# Mutating a minibinder against a GemA/Gp16 family phage protein

The target is a GemA/Gp16 family phage protein from an unclassified Zoogloea, possibly a single domain of it, and the binder is a 65-residue minibinder.

Target sequence: MANIDPWNPDARKARIKAIKAATGPRGTAPMDDGTYRAMIGAVCPGKRSATELTVAQLDKVLAHIKRLSSPANSANPADAWRFVFRLVPDRQAHARKIFRLAERVGQTLTPPVPVAPKRYIEGLAAQMLQCETALEFCGLELLHKIVQALETHCKRHNV

Starting binder: SLKELFNAILFAIFKLAVFLDKVFEENGGEITEEQYEKLDAKLSDAKNEIEEAEKELLKEAEENN

Predicted structure:
Amino acid sequence: MANIDPWNPDARKARIKAIKAATGPRGTAPMDDGTYRAMIGAVCPGKRSATELTVAQLDKVLAHIKRLSSPANSANPADAWRFVFRLVPDRQAHARKIFRLAERVGQTLTPPVPVAPKRYIEGLAAQMLQCETALEFCGLELLHKIVQALETHCKRHNV
Amino acid sequence: SLKELFNAILFAIFKLAVFLDKVFEENGGEITEEQYEKLDAKLSDAKNEIEEAEKELLKEAEENN
């Protein structure tokens, strides 16, 4: 069994560099500092910076970033939000509200986008609510909590 | 692709429903609850018709492959 040093400085340095490159302005998943730290906390609870992470935790962060930028997990909102039509009417109404909030969250990104990706919204909600459930599987009560959390987030960012 | 076209059309209907919600909810909204419900029902009907067309045309495309 591999008994690797979880704090090997060379291995960590390489992974931190890759993370910073991927989340930087020219990366595959550009993020502002607040979004970046929220992503770190969602993947590794209680952490806010890559410098706090072991090699294994950094690999988890890199895998998460890869999923955000994967062609199979399209950033195309037409594909991502199609699930809403399969929901019962009350859940559809909440999901449509979440989409409006995702448009406002998109204004906070660097660079701004017309609508924040669905997986970004799910990650932000997971960090705020300590719950990792994709929107299509959320019950009505959880969708309502997500709406409230995203409204609070948008208010904090004056959007 | 044909699938991409239908996704785009359905997304447009989705965005119209989102916009209808916004108009209804805003202070001084210009539509009544009755008008909102009628328009929402028409968007649902449009969505259903597009989904039916999608099923028919994608089935035809698969049969031609």

All structures and binding effects here come from computation, not experiment.

The site is mostly helical. The target's P77, A78, W81, V84, F85 and F99 form a nonpolar surface, with N76, D79 and R82 toward one end and R96, K97 and R100 toward the other. The binder lays its first helix along this surface, while its second contributes K47 and E54. Each variant is compared with the working design, the best one so far.

## 1. F14M/E25D

F14M/E25D leaves a weaker predicted binder. The binder's F14 rests against target W81, V84, F85, R96 and F99, and methionine keeps all but R96. Shortening E25 to aspartate preserves the salt bridge to target R100 but loses the one to K97. Binder L10 and A17 also lose contact with target F85 and R96, respectively. Either mutation could be responsible, and neither is kept.

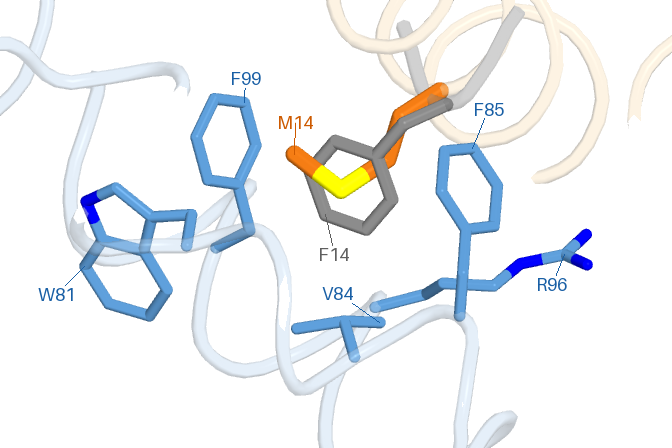
F14M among target W81, V84, F85, R96 and F99, with the old side chain gray, the new one orange and target residues blue. Here and below, any dashes link polar atoms that lie close in one sampled model; the text counts only contacts that most of the models share.

## 2. A8H/F14D

The A8H/F14D complex is predicted to be far less tight than that of the working design. The variant cannot be placed reliably, so its contacts are unknown. Binder A8 only grazes target A78, whereas F14 sits among largely nonpolar side chains. Burying a charged aspartate there is probably the greater cost.

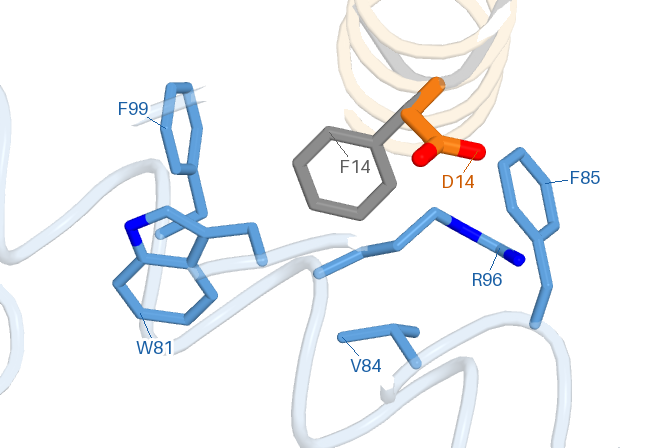
F14D, overlaid on the earlier design's pose, with target W81, V84, F85, R96 and F99.

## 3. N7Y/V18Q

N7Y/V18Q makes computed binding far weaker, again without a trustworthy structure. In the working design, N7 hydrogen-bonds to target D79 and R82, and V18 lies against target R96, F99 and R100. Tyrosine may be too bulky for the first role and glutamine too polar for the second, but their effects cannot be separated.

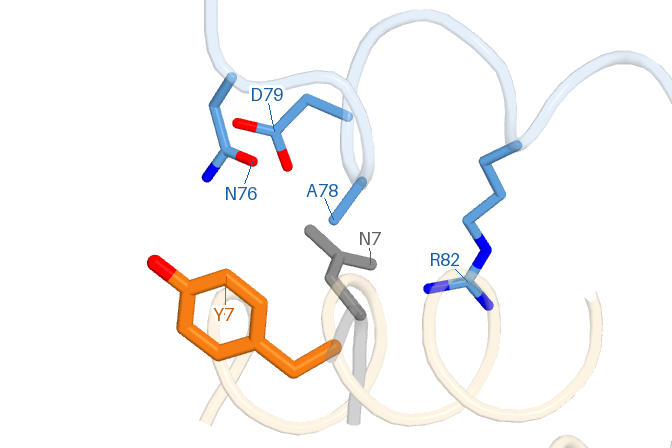
N7Y, overlaid on the earlier design's pose, with target N76, A78, D79 and R82.

## 4. F11Y/L43I

With F11Y/L43I, the binder is expected to bind about as tightly. Tyrosine covers target P77, A78 and F99 just as phenylalanine does, suggesting room for a hydroxyl here. Binder position 43 makes no lasting target contact with either side chain. The starting sequence remains the working design.

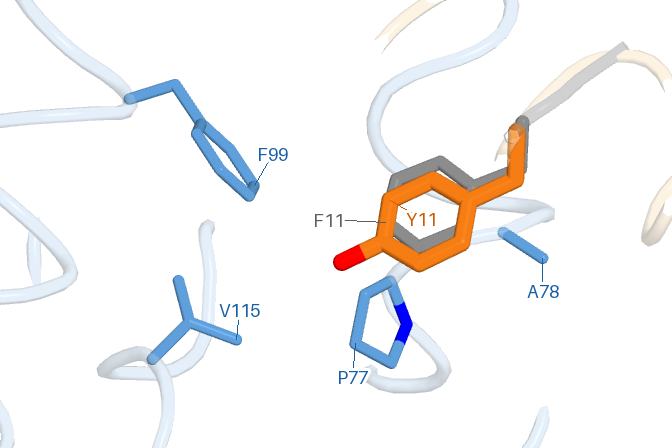
F11Y beside target P77, A78, F99 and V115, with the old binder overlaid on the new pose.

## 5. A8Q/D40L

A8Q/D40L yields a stronger predicted binder. Binder Q8 only brushes target N76 and A78, little more than alanine does. On the second helix, L40 packs against target R96, which aspartate hardly reaches. Arginine has a hydrocarbon stem beneath its charged tip, so a leucine can suit it. That packing may explain the gain, despite binder L10 losing target F85, although Q8 could contribute. Both mutations enter the working design.

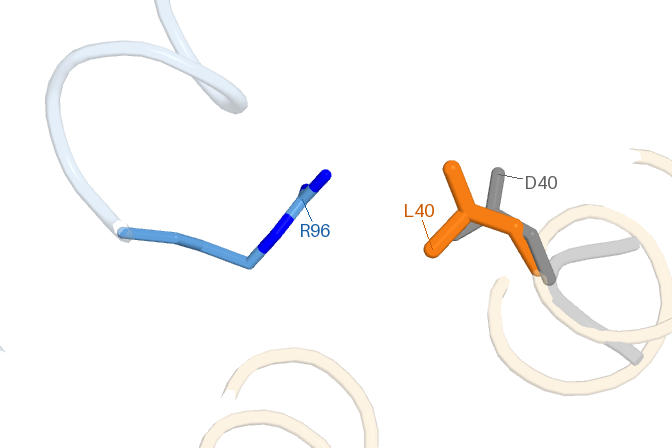
D40L beside target R96.

## 6. E4D/F19A

The E4D/F19A variant is modelled to hold the target about as tightly as the working design. Neither position contacts the target consistently, before or after. A salt bridge from binder E26 to target R100 disappears without evident net cost. The mutations are not carried forward.

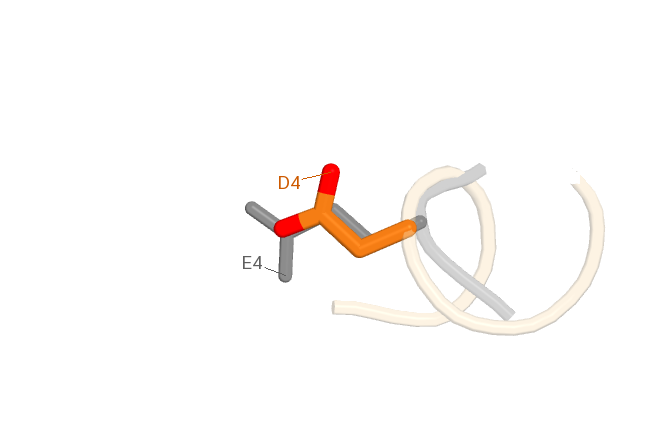
E4D, with no target residue near enough to draw.

## 7. N7V/L40Y

N7V/L40Y makes predicted binding far weaker. Valine touches target A78 but cannot replace asparagine's hydrogen bonds to D79 and R82, and binder L10 loses R82 too. Y40 keeps the packing against target R96 and adds hydrogen bonds to Q92 and R96. Together with variant 3, this points toward a need for N7, though neither variant changes it alone.

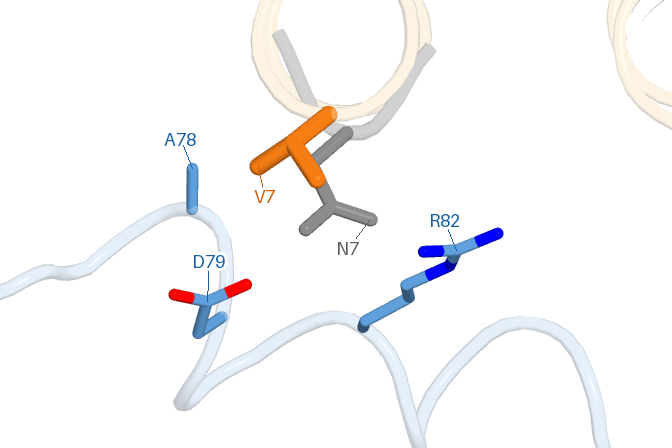
N7V near target A78, D79 and R82.

## 8. S44M/I50V

With S44M/I50V, the binder is expected to bind more tightly. Binder S44 has no stable target contact, but the longer, nonpolar methionine reaches target F85, a ring that binder I13, F14 and K47 also touch. Position 50 stays out of contact as either residue. Fuller coverage of F85 is the likelier explanation, although an indirect effect of V50 remains possible. Both mutations join A8Q/D40L in the working design.

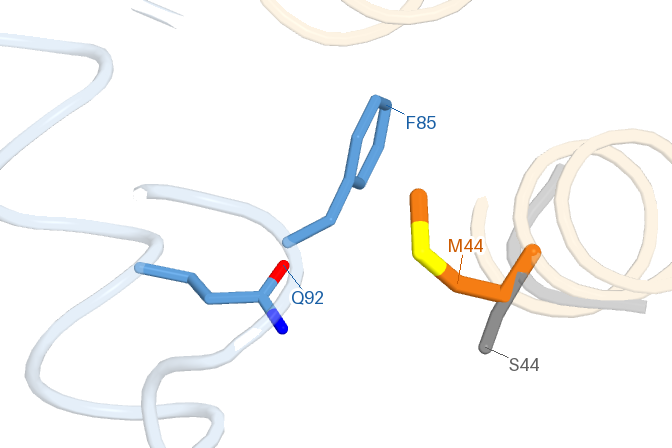
S44M near target F85 and Q92.

## 9. F19A/K22V

F19A/K22V leaves a binder predicted to be about equally good. Valine lies against target R100 as lysine does, so that contact seems not to require a long, charged side chain. Binder position 19 again stays off the target, and binder N7 gains contact with target A78. The working design is unchanged.

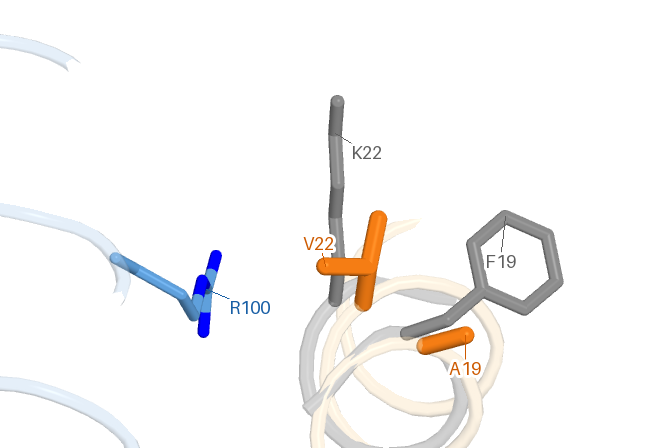
K22V and F19A, with target R100.

## 10. A46I/L57A

The A46I/L57A complex is computed to be about as tight as that of the working design. Neither second-helix position engages the target steadily, with old or new side chains. Binder F11 picks up target W81 without apparent benefit, and neither mutation is kept.

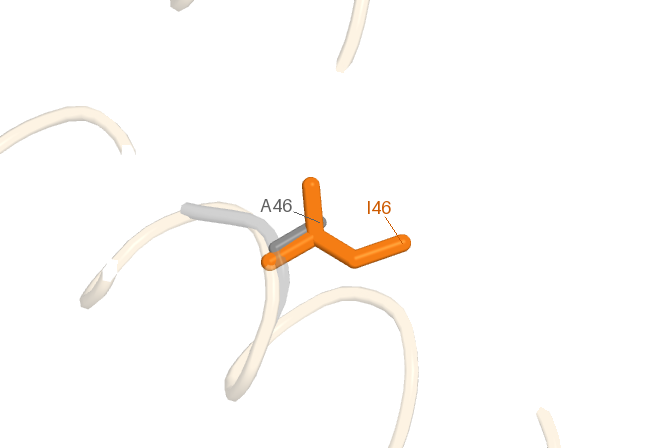
A46I, with no target residue close enough to show.

## 11. D21W/E26F

D21W/E26F makes modelled binding far weaker, and no dependable pose emerges. In the working design, D21 forms a salt bridge with target R96, and E26 with target R100. Large aromatics remove these charge pairings and may crowd the site. Variant 6 loses the E26 bridge harmlessly, which hints that D21 matters more.

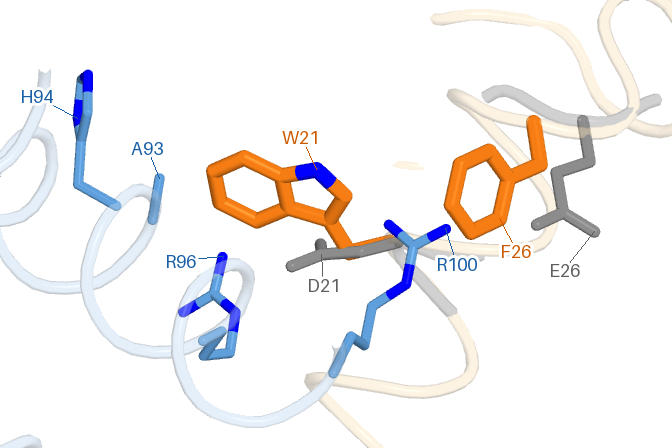
D21W and E26F, overlaid on the earlier design's pose, with target A93, H94, R96 and R100.

## 12. L10Y/F14I

With L10Y/F14I, the binder is expected to bind far less tightly. Y10 retains leucine's contact with target R82. I14 still touches target W81, F85 and F99 but no longer reaches V84 or R96. A short, branched side chain probably cannot fill the space of a flat ring, though the bulkier Y10 may add to the loss.

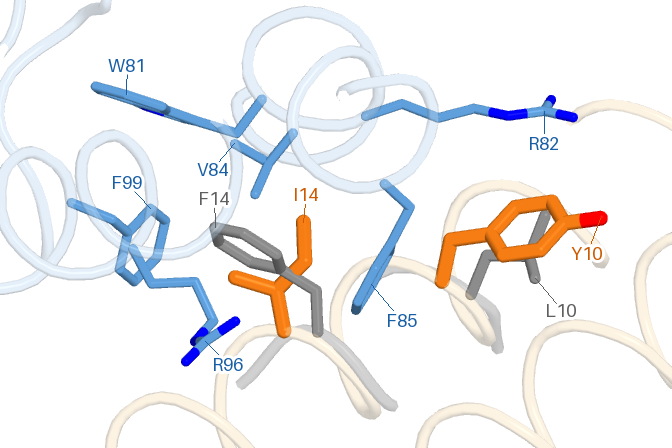
F14I and L10Y among target W81, R82, V84, F85, R96 and F99.

## 13. E4R/L10A

E4R/L10A leaves a weaker predicted binder. In the current working design, E4 hydrogen-bonds to target N76, which arginine only skims. A10 keeps target R82 and adds F85, while binder N7, F11 and D21 gain packing against target A78, W81 and R96, respectively. The contacts therefore explain the decline poorly. The lost hydrogen bond, the reversed charge or alanine's smaller surface could each contribute.

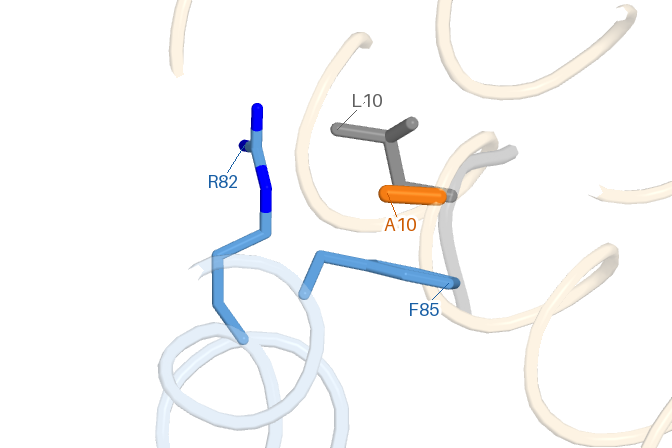
L10A beside target R82 and F85.

## 14. K22E/L40Q

The K22E/L40Q variant is predicted to hold the target less tightly than the working design. The contacts do not show why: binder position 22 still lies against target R100, and position 40, by now only grazing target R96, does the same as glutamine. A preference for nonpolar leucine at 40 would agree with variant 5, but K22E may share the responsibility.

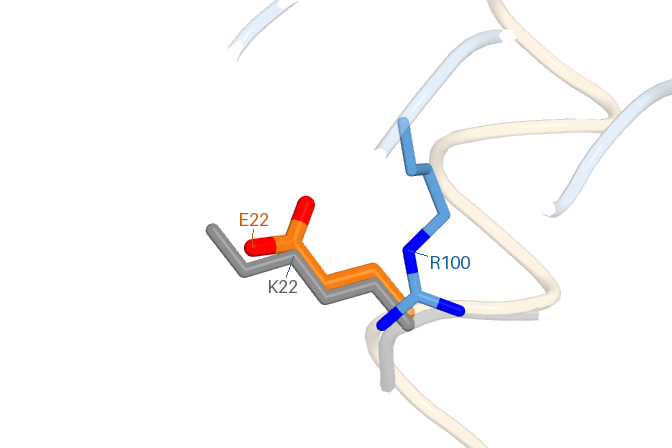
K22E beside target R100.

## 15. A17E/E25W

A17E/E25W makes computed binding weaker. E17 packs against target R96, which alanine scarcely meets, but W25 gives up the salt bridge to target R100 and finds no steady partner. Binder I13 and M44 both lose target F85, while binder L10, F11 and D21 gain packing against target F85, W81 and R96, respectively. The losses apparently outweigh the gains.

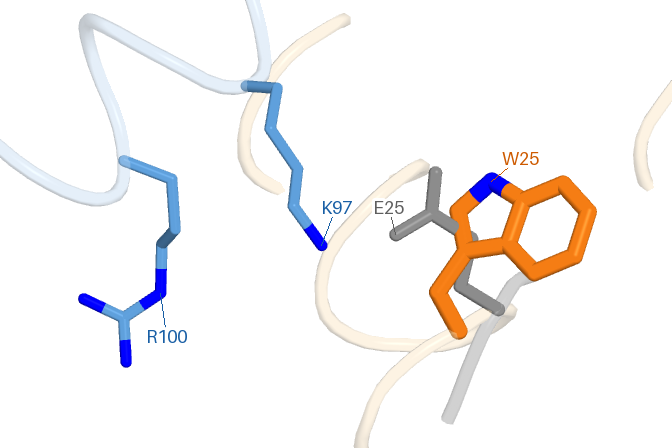
E25W near target K97 and R100.

## 16. E4Q/F14Y

With E4Q/F14Y, the binder is expected to bind far less tightly, and its position on the target is uncertain. Glutamine could in principle keep E4's hydrogen bond to target N76, so suspicion falls on Y14. Its hydroxyl may find neither room nor a partner among target W81, V84, F85 and F99, although the same substitution is tolerated at binder position 11.

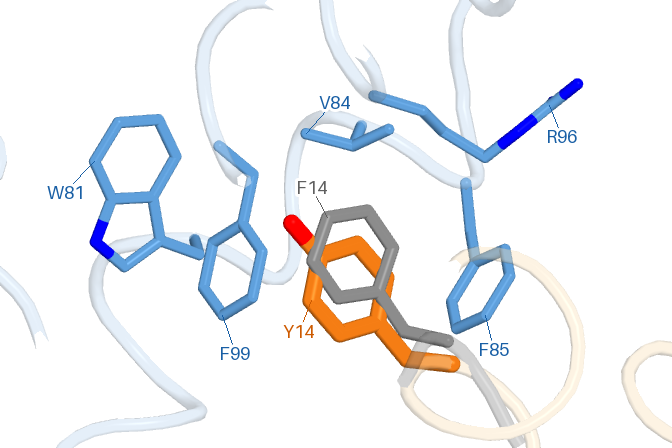
F14Y, overlaid on the earlier design's pose, with target W81, V84, F85, R96 and F99.

## The final design and what the target wants

The best design is variant 8, carrying A8Q/D40L/S44M/I50V. It is predicted to bind far better than the start, with a confidently modelled interface.

Final binder: SLKELFNQILFAIFKLAVFLDKVFEENGGEITEEQYEKLLAKLMDAKNEVEEAEKELLKEAEENN

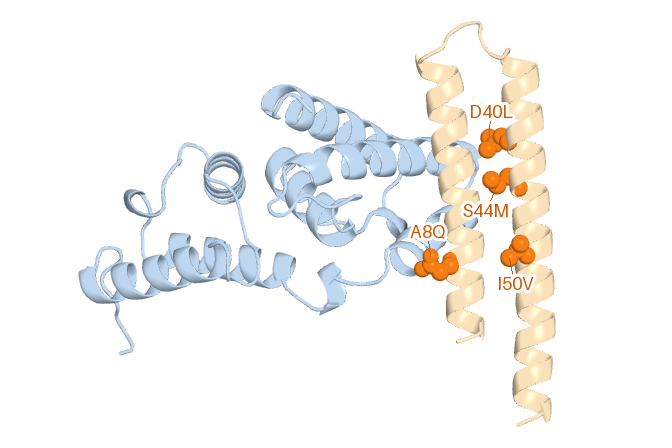
The final complex, with the target pale blue, the binder pale orange and side chains that differ from the start as orange spheres.

The predictions favor a nonpolar center built on binder F14, set against target W81, V84, F85, R96 and F99. Every variant replacing it fares worse, though each carries a second mutation. Around it, they favor an aromatic ring at 11, nonpolar I13 and V18, and hydrophobic second-helix residues, with M44 reaching target F85 and L40 near target R96.

At the edges, they favor polar partners: binder N7 and E54 for target R82, E4 for target N76, D21 for target R96, and E25 for target R100. Binder positions 19, 43, 46 and 57 tolerate the substitutions tried, and 22 accepts valine. The predictions argue against reshaping F14 or making it polar, replacing N7 with a hydrophobic or bulky residue, and trading the acids that face the target's arginines for large aromatics.